Mutations in an antibody Fv directed at an IscA/HesB family protein

A phenylalanine on a beta strand marks the site on the target, an IscA/HesB family protein from Desulfatitalea. Around it lie small hydrophobic residues, arginines and a loop aspartate, with a helix to one side.

Target sequence: MLNVTDAAQERIARFFDDNEIKPIRVFMASRCGGSQMALALDSIHPDDATFEFAGIQYVVDKVFLELAQPIEIDFAGEGFKVTTALPSNGGCGGCGSSESCCS

Starting antibody Fv: VH: EVQLVESGGGLVQPGGSLRLSCAASGFTFSSGWMHWVRQAPGKGLEWVASIDLSDGSTSYADSVKGRFTISADTSKNTAYLQMNSLRAEDTAVYYCARSLETGLTVTEDYVMAYWGQGTLVTVSS VL: DIQMTQSPSSLSASVGDRVTITCRASQSIYGPLAWYQQKPGSAPSLLIYSASSLQSGVPSRFSGSRSGTDFTLTISSLQPEDFATYYCQQYYDFDRLTFGQGTKVEIK

In silico complex, binder last:
Amino acid sequence: MLNVTDAAQERIARFFDDNEIKPIRVFMASRCGGSQMALALDSIHPDDATFEFAGIQYVVDKVFLELAQPIEIDFAGEGFKVTTALPSNGGCGGCGSSESCCS
Amino acid sequence: EVQLVESGGGLVQPGGSLRLSCAASGFTFSSGWMHWVRQAPGKGLEWVASIDLSDGSTSYADSVKGRFTISADTSKNTAYLQMNSLRAEDTAVYYCARSLETGLTVTEDYVMAYWGQGTLVTVSS
Amino acid sequence: DIQMTQSPSSLSASVGDRVTITCRASQSIYGPLAWYQQKPGSAPSLLIYSASSLQSGVPSRFSGSRSGTDFTLTISSLQPEDFATYYCQQYYDFDRLTFGQGTKVEIK
């Protein structure tokens, strides 16, 4: 299950007003010894589940989707927020720790 | 319109320290990401460090962890790279770079859309 | 670390030729890949992000594509100003950005 809020759909549509329409991939990226939900422009591949909102396609690896659903893409303030059933560690803000941070 | 100007490079002995500066203009220096990338003479590009201007989050290449510190002063529109315990293999041109700011994806924070001219650091006895 | 292997290391081509440069990731990285051009004596400049999205101001003769872990930069009709070294960069792993080793394009 993937949902894209109306706010997120409107922001994405505005981006594609000036750019070639491409699928948006939802995936888990590595950050500071943990993980973070992320969006990227990509193409559709055989192992993807596809979703469509307002003429824009969203892709998620089928195996990952089963683990991470429900996924929601929202836009609030100045940024996208992607929520998932899986935990996310987030980044290492200003950290000097040797075991849990990027430096 | 976006301009990045590095300074502070020079000749330094092994074990020495040097602070590089990256003066920025033409964009809002309160958010987005800044990066340092180096290029040894005749070699390819190597990522060094990154900082999120909004919250001060940092990340470092393994080759520089514990020796280099990236920082920023938003009131001066300047990013810094403090380099300590310098080694011969740190000899390179150091570029600062600014993230791509489309507002679409967080991954574009790690795309280096704007680059400075570079500053040369030579570590030699 | 995710290793990015470019091929070829160098090539020579004539003005008007179609040039293809390949970058292979050591693991799946999806679309987070950028291409940079570096002319001699200059800083790099961004050509392509997200594997195939053209940066503003970049000539349309440049294009990028992805097939699995193989990424391709194509110059459809090589121009004299395209004499440069080209680098790919993955940004799937936010903690450890890595570049390919570069591909030098020389004009015959």
């Amino acid at each position: 299950m993937l949902n894209v809020t109306d706010a997120a759909q409107e922001r994405i549509a505005r981006f594609f007003d000036d750019n070639e329409i491409k699928p948006i991939r939802v995936f888990m990226a590595s950050r500071c010894g943990g993980s973070q939900m992320a969006l990227a422009l990509d193409s559709i591949h055989p192992d993807d589940a596809t979703f469509e909102f307002a003429g824009i396609q969203y892709v998620v690896d089928k195996v990952f989707l089963e683990l991470a659903q429900p996924i929601e893409i929202d836009f609030a303030g100045e940024g996208f927020k992607v929520t998932t059933a899986l935990p996310s560690n987030g980044g290492c803000g200003g950290c000097g720790s040797s075991e849990s941070c990027c430096s | 319109e976006v301009q990045l100007v590095e300074s502070g490079g020079g000749l330094v002995q092994p074990g020495g320290s040097l602070r590089l500066s990256c003066a920025a203009s033409g964009f809002t220096f309160s958010s987005g990401w800044m990066h340092w990338v180096r290029q040894a003479p005749g070699k390819g590009l190597e990522w060094v460090a990154s900082i999120d201007l909004s919250d001060g989050s940092t990340s470092y290449a393994d080759s520089v962890k514990g020796r280099f510190t990236i920082s920023a002063d938003t009131s001066k529109n300047t990013a810094y790279l403090q380099m300590n315990s310098l080694r011969a293999e740190d000899t390179a041109v150091y570029y600062c770079a600014r993230s791509l700011e489309t507002g679409l994806t967080v991954t574009e924070d790690y795309v280096m859309a704007y680059w400075g001219q570079g500053t040369l650091v030579t570590v030699s006895s | 670390d995710i290793q990015m292997t470019q091929s070829p290391s160098s090539l020579s081509a004539s003005v008007g030729d179609r040039v293809t440069i390949t970058c292979r990731a050591s693991q799946s990285i999806y679309g987070p890949l950028a291409w940079y051009q570096q002319k001699p004596g200059s800083a790099p400049s961004l050509l392509i992000y997200s594997a195939s999205s053209l940066q503003s101001g970049v000539p349309s003769r440049f294009s990028g594509s992805r097939s699995g872990t193989d990424f391709t930069l194509t110059i459809s009709s090589l121009q004299p100003e395209d004499f440069a070294t080209y680098y790919c960069q993955q940004y799937y792993d936010f903690d450890r950005l890595t570049f390919g080793q570069g591909t030098k394009v020389e004009i015959k």

All structures and binding effects described here are predicted by computation, and none is measured. Numbering is sequential along each chain. Antibody residues are labelled heavy or light, and the rest belong to the target.

In the starting model, CDR-L1 covers the phenylalanine, Phe27, while CDR-L2 meets Leu41 and Lys22. CDR-L3 follows the stretch from Met28 to Gly33, and CDR-H3 reaches Leu39 and the helix bearing Phe15. Each variant is compared with its parent, the best design up to that point.

Mutating light tyrosine 30 to glutamine and light aspartate 93 to tyrosine is expected to hurt binding. In the parent, light Tyr30 of CDR-L1 rests against Arg25 and Phe27, while light Asp93 of CDR-L3 grazes Ser30. The variant cannot be placed reliably on the target, and the effects of the mutations cannot be separated.

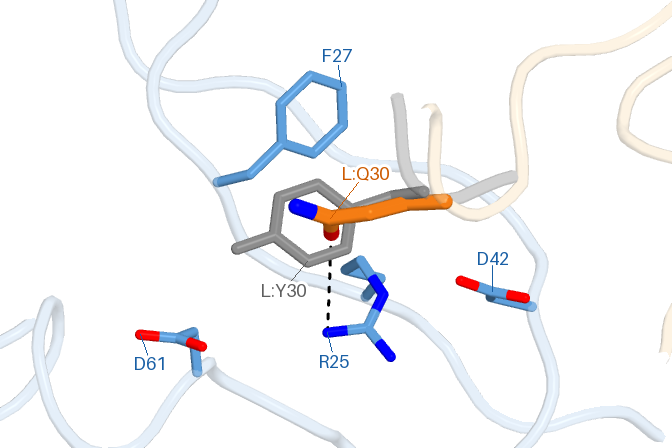
Light tyrosine 30 to glutamine, with the old side chain gray, the new one orange, and target Arg25, Phe27, Asp42 and Asp61 blue. The close-ups each come from a single predicted structure, whose polar contacts are dashed; the text goes by what most predictions agree on, which may be fewer bonds.

Light tyrosine 30 to histidine, made alone, is also expected to hurt. Histidine stays against Arg25 but loses Phe27, which suggests that the smaller, more polar ring cannot cover both as tyrosine does.

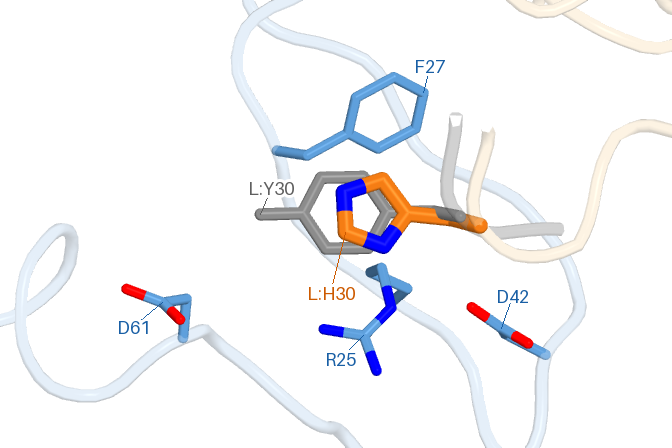
Light tyrosine 30 to histidine, beside target Arg25 and Phe27.

Heavy tyrosine 110 to glutamine with light aspartate 93 to lysine is predicted to hurt. The hydrogen bond from heavy Tyr110 in CDR-H3 to Arg31 disappears, and glutamine finds no lasting partner. The lysine settles against Ser30, but light Ser53 loses its hydrogen bond to Lys22. Positive charge near Arg31 may be unfavorable, although either mutation could be responsible.

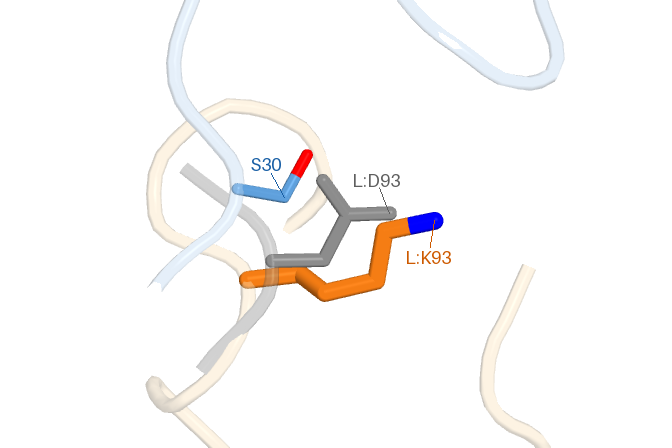
Light aspartate 93 to lysine, beside target Ser30.

For heavy threonine 105 to serine, in CDR-H3, little change is expected. Threonine lies against Leu39 and Ala40 and hydrogen bonds to the Leu39 backbone, whereas serine only brushes Glu78. Shifts along the loop may compensate: heavy Val106 now meets Leu39, and heavy Thr107 bonds to that residue through its own backbone instead. The parent is retained.

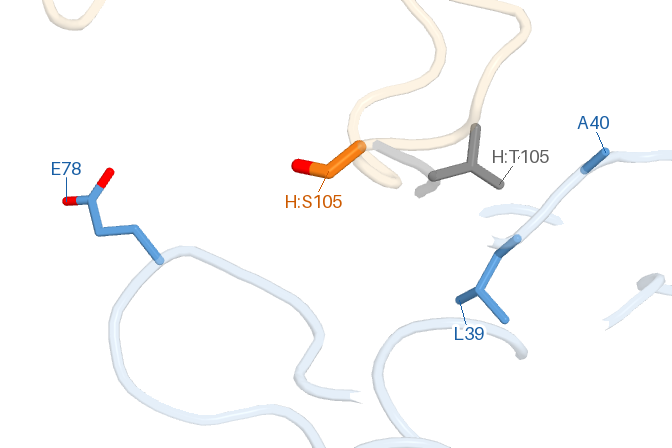
Heavy threonine 105 to serine, with target Leu39, Ala40 and Glu78.

Changing light proline 32 to tyrosine is expected to hurt greatly. This CDR-L1 proline fits against Phe27 and Ala40, and the variant has no dependable bound arrangement. Tyrosine may be too large for the space, or the loop may need the rigidity of proline.

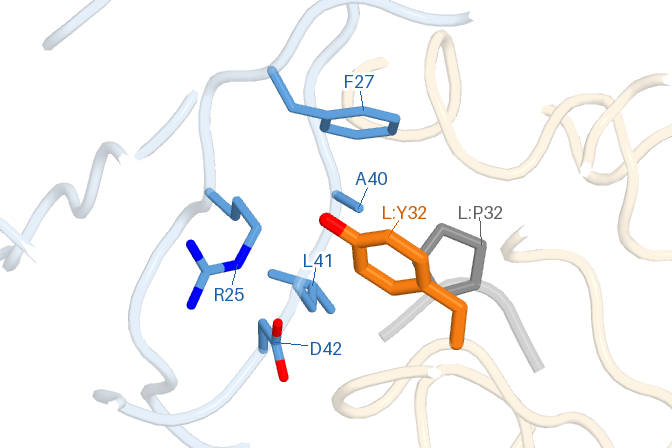
Light proline 32 to tyrosine, with target Phe27, Ala40 and their neighbors.

Light serine 50 to leucine is likewise predicted to hurt severely. The small CDR-L2 serine sits against Leu41, and with leucine the position of the antibody becomes uncertain. Although Leu41 is hydrophobic, a bulky nonpolar partner appears unsuitable here.

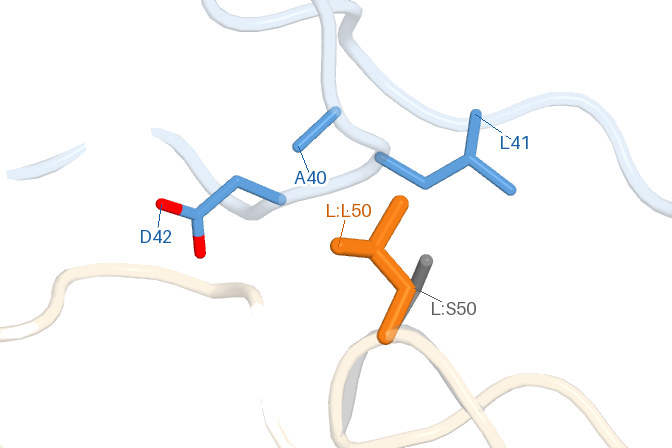
Light serine 50 to leucine, laid onto the parent's pose, with target Ala40, Leu41 and Asp42.

Replacing a CDR-L1 residue, light glycine 31 to leucine, is expected to hurt by a wide margin. The glycine backbone hydrogen bonds to Asp42, so the loop passes close to the target. The variant yields no trustworthy model of the complex, but crowding by the branched side chain is a plausible cause.

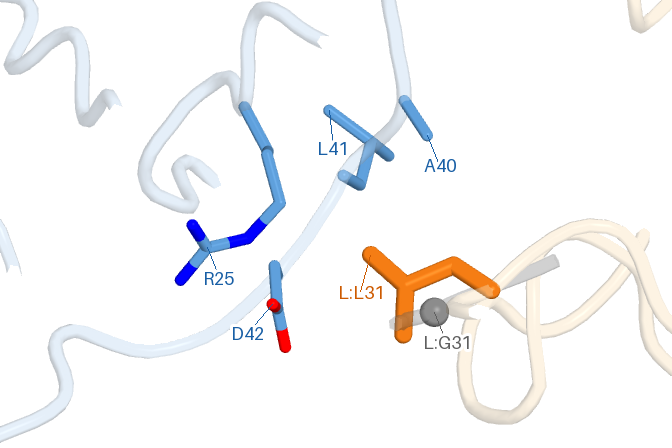
Light glycine 31 to leucine, with target Arg25, Ala40, Leu41 and Asp42.

Light serine 50 to aspartate is expected to help. Aspartate keeps the contact with Leu41, extends it to Ala40 and adds a hydrogen bond to the Leu41 backbone, while light Ser53 loses its bond to Lys22. A carboxylate can accept a hydrogen bond from a backbone amide and a leucine side chain cannot, which may explain their opposite effects here. This variant becomes the parent.

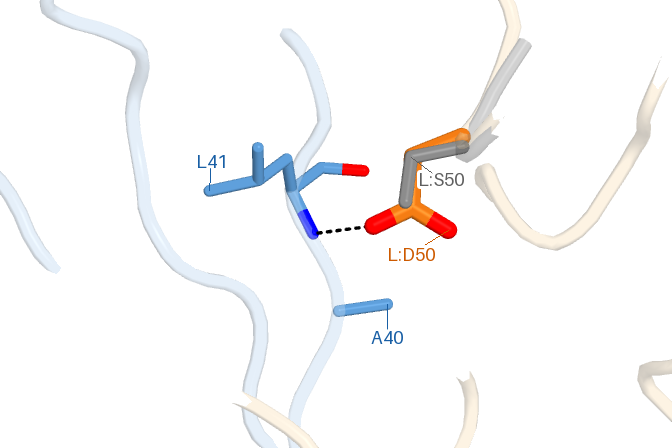
Light serine 50 to aspartate, beside target Ala40 and Leu41.

Together, light serine 53 to alanine and light phenylalanine 94 to leucine are predicted to help. Light residue 53 only skims Lys22 and Leu41 in either form. In CDR-L3, leucine preserves the contacts with Ala29 and Arg31 and the main-chain hydrogen bond with Ser30, and also reaches Gln36. Light Tyr92 gains contact with Ser30, while heavy Thr107 leaves Phe27. Leucine may fit this stretch better, but neither mutation is tested alone. Both are carried forward.

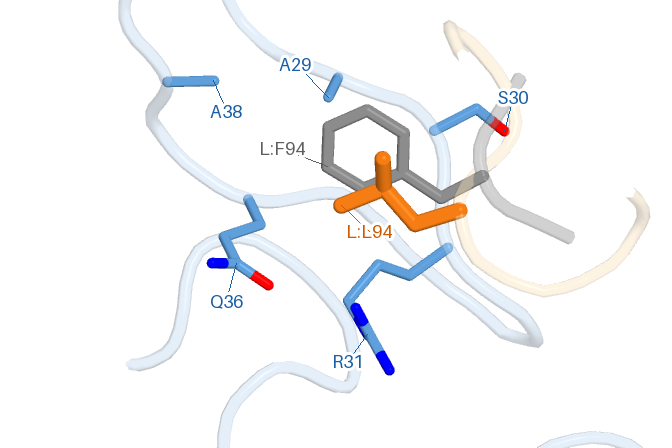
Light phenylalanine 94 to leucine, with target Ala29, Ser30, Arg31 and Gln36.

A variant combining heavy threonine 107 to asparagine with light aspartate 93 to glutamate is expected to hurt. Asparagine gives up threonine's hydrogen bond to the Leu39 backbone and only grazes Phe27, Ala29 and Ala38. Glutamate loosens the contact that light Asp93 now makes with Ser30. Heavy Leu104 also leaves Ile12, and the parent's salt bridge from light Asp95 to Arg31 breaks. Either longer side chain could be disturbing the fit.

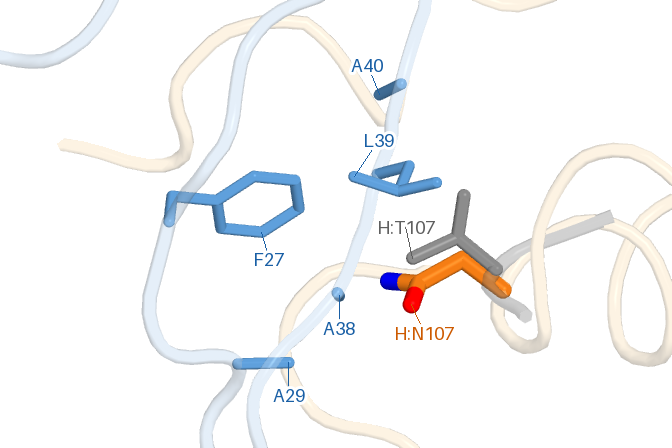
Heavy threonine 107 to asparagine, with target Phe27, Ala29, Ala38 and Leu39.

Light aspartate 50 to leucine with light aspartate 95 to leucine is predicted to hurt greatly. The pair removes the carboxylates that bond to the backbones of Leu41 and Cys32, along with the salt bridge to Arg31, and no reliable complex emerges. Because leucine at light position 50 is already strongly disfavored alone, the cost at light position 95 remains unknown.

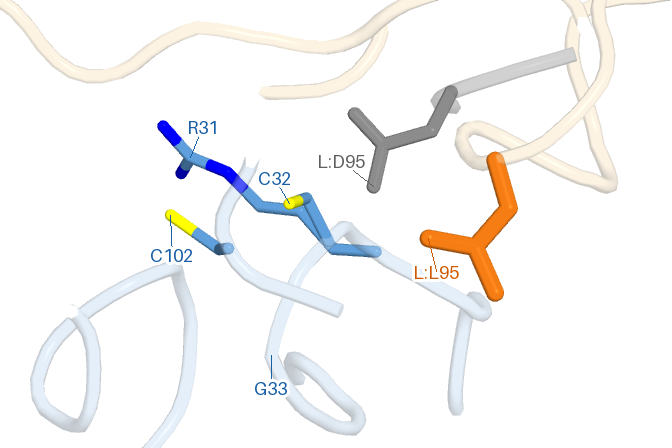
Light aspartate 95 to leucine, with target Arg31, Cys32, Gly33 and Cys102.

Mutating light tyrosine 92 to tryptophan, in CDR-L3, is expected to hurt. Tryptophan retains the contacts with Phe27, Ala29 and Ser30 and the hydrogen bonds to the Met28 and Ser30 backbones. The losses lie elsewhere: heavy Leu104 parts from Ile12, heavy Thr107 loses its bond to Leu39, and light Asp95 loses its salt bridge. The larger ring may keep its place by displacing other parts of the interface.

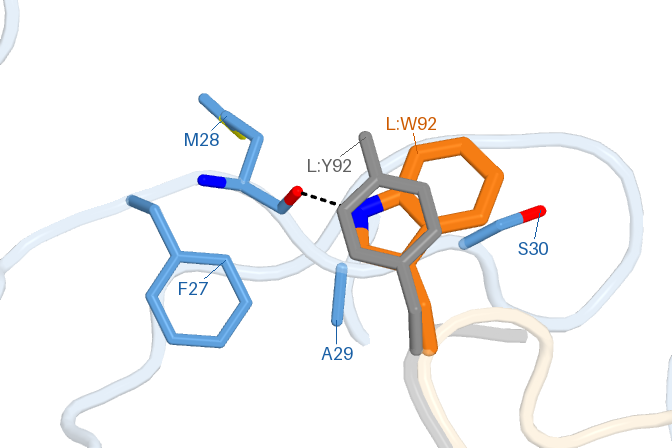
Light tyrosine 92 to tryptophan, along target Phe27 to Ser30.

Light tyrosine 49 to asparagine is expected neither to help nor to hurt appreciably. This framework tyrosine makes only glancing contact with Phe15, Asn19 and Leu41, so little seems to be lost when asparagine makes no persistent contact. The parent keeps its tyrosine.

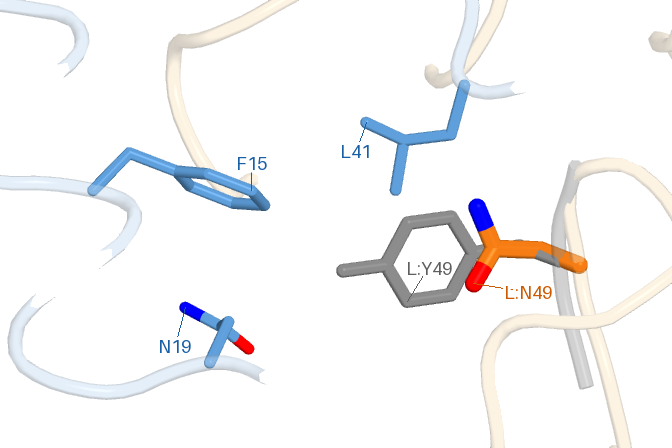
Light tyrosine 49 to asparagine, with target Phe15, Asn19 and Leu41.

Heavy leucine 104 to proline with heavy tyrosine 110 to phenylalanine leaves predicted binding about the same. Leucine touches Ile12, Phe15, Leu41 and Phe80, whereas proline keeps only Phe15. Phenylalanine lacks the hydroxyl needed to bond to Arg31, and heavy Thr102 also leaves Phe15. The contacts do not explain why these losses are tolerated, and neither mutation is kept.

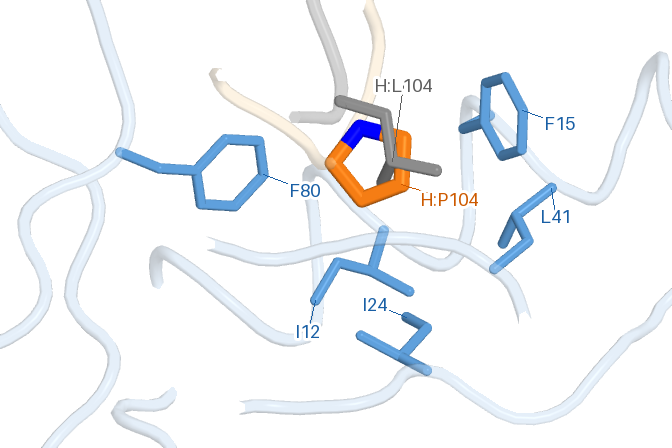
Heavy leucine 104 to proline, with target Ile12, Phe15, Leu41 and Phe80.

Changing light glycine 31 to alanine is expected to help. Alanine rests against Asp42 in place of glycine's backbone hydrogen bond, and light Tyr49 closes onto Leu41. Meanwhile, heavy Leu104 loses Ile12, heavy Thr107 loses its bond to Leu39, and light Pro32 loses Ala40. These mixed changes explain the gain only partly, but a methyl group may fill a space too small for leucine. The mutation is kept.

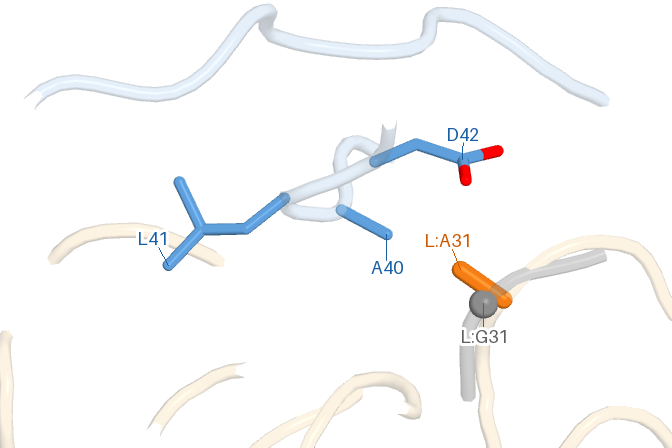
Light glycine 31 to alanine, with target Ala40, Leu41 and Asp42.

The best design overall carries light Ala31, light Asp50, light Ala53 and light Leu94, with the heavy chain unchanged. It is predicted to be far better than the starting design, and its interface is modelled with confidence.

Final antibody Fv: VH: EVQLVESGGGLVQPGGSLRLSCAASGFTFSSGWMHWVRQAPGKGLEWVASIDLSDGSTSYADSVKGRFTISADTSKNTAYLQMNSLRAEDTAVYYCARSLETGLTVTEDYVMAYWGQGTLVTVSS VL: DIQMTQSPSSLSASVGDRVTITCRASQSIYAPLAWYQQKPGSAPSLLIYDASALQSGVPSRFSGSRSGTDFTLTISSLQPEDFATYYCQQYYDLDRLTFGQGTKVEIK

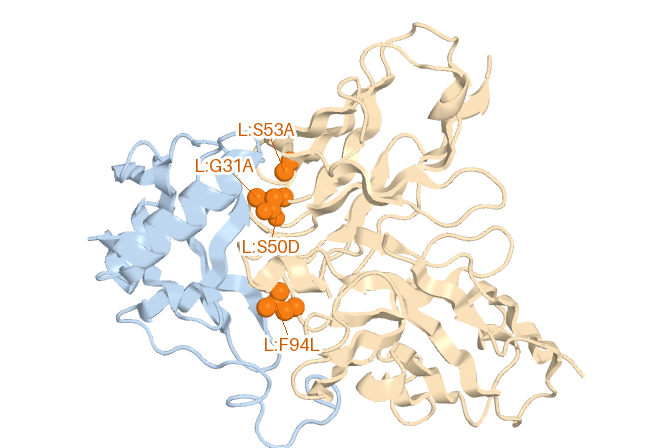
The final complex, with the target pale blue, the antibody pale orange and the side chains that differ from the start as orange spheres.

For this target, the predictions favor a close fit around Phe27 and hydrogen bonds to the nearby backbone. Phe27 is best covered by light Tyr30, light Pro32 and light Tyr92. Light position 50 favors a short hydrogen bond acceptor, aspartate, facing the Leu41 backbone, and light position 31 favors a small alanine against Asp42. Along Ala29 to Cys32, the preferred design has nonpolar light Leu94, supported only jointly with light Ala53, and acidic light Asp95 beside Arg31. Light Arg66 pairs with Asp42 but is untested.

The predictions argue most strongly against leucine at light positions 31 and 50 and tyrosine at light position 32. They also disfavor histidine at light position 30 and tryptophan at light position 92. Every variant replacing light Asp93 or heavy Thr107 fares worse, though always with another mutation present. Heavy positions 104, 105 and 110 and light position 49 appear to tolerate some substitutions, with no predicted gain.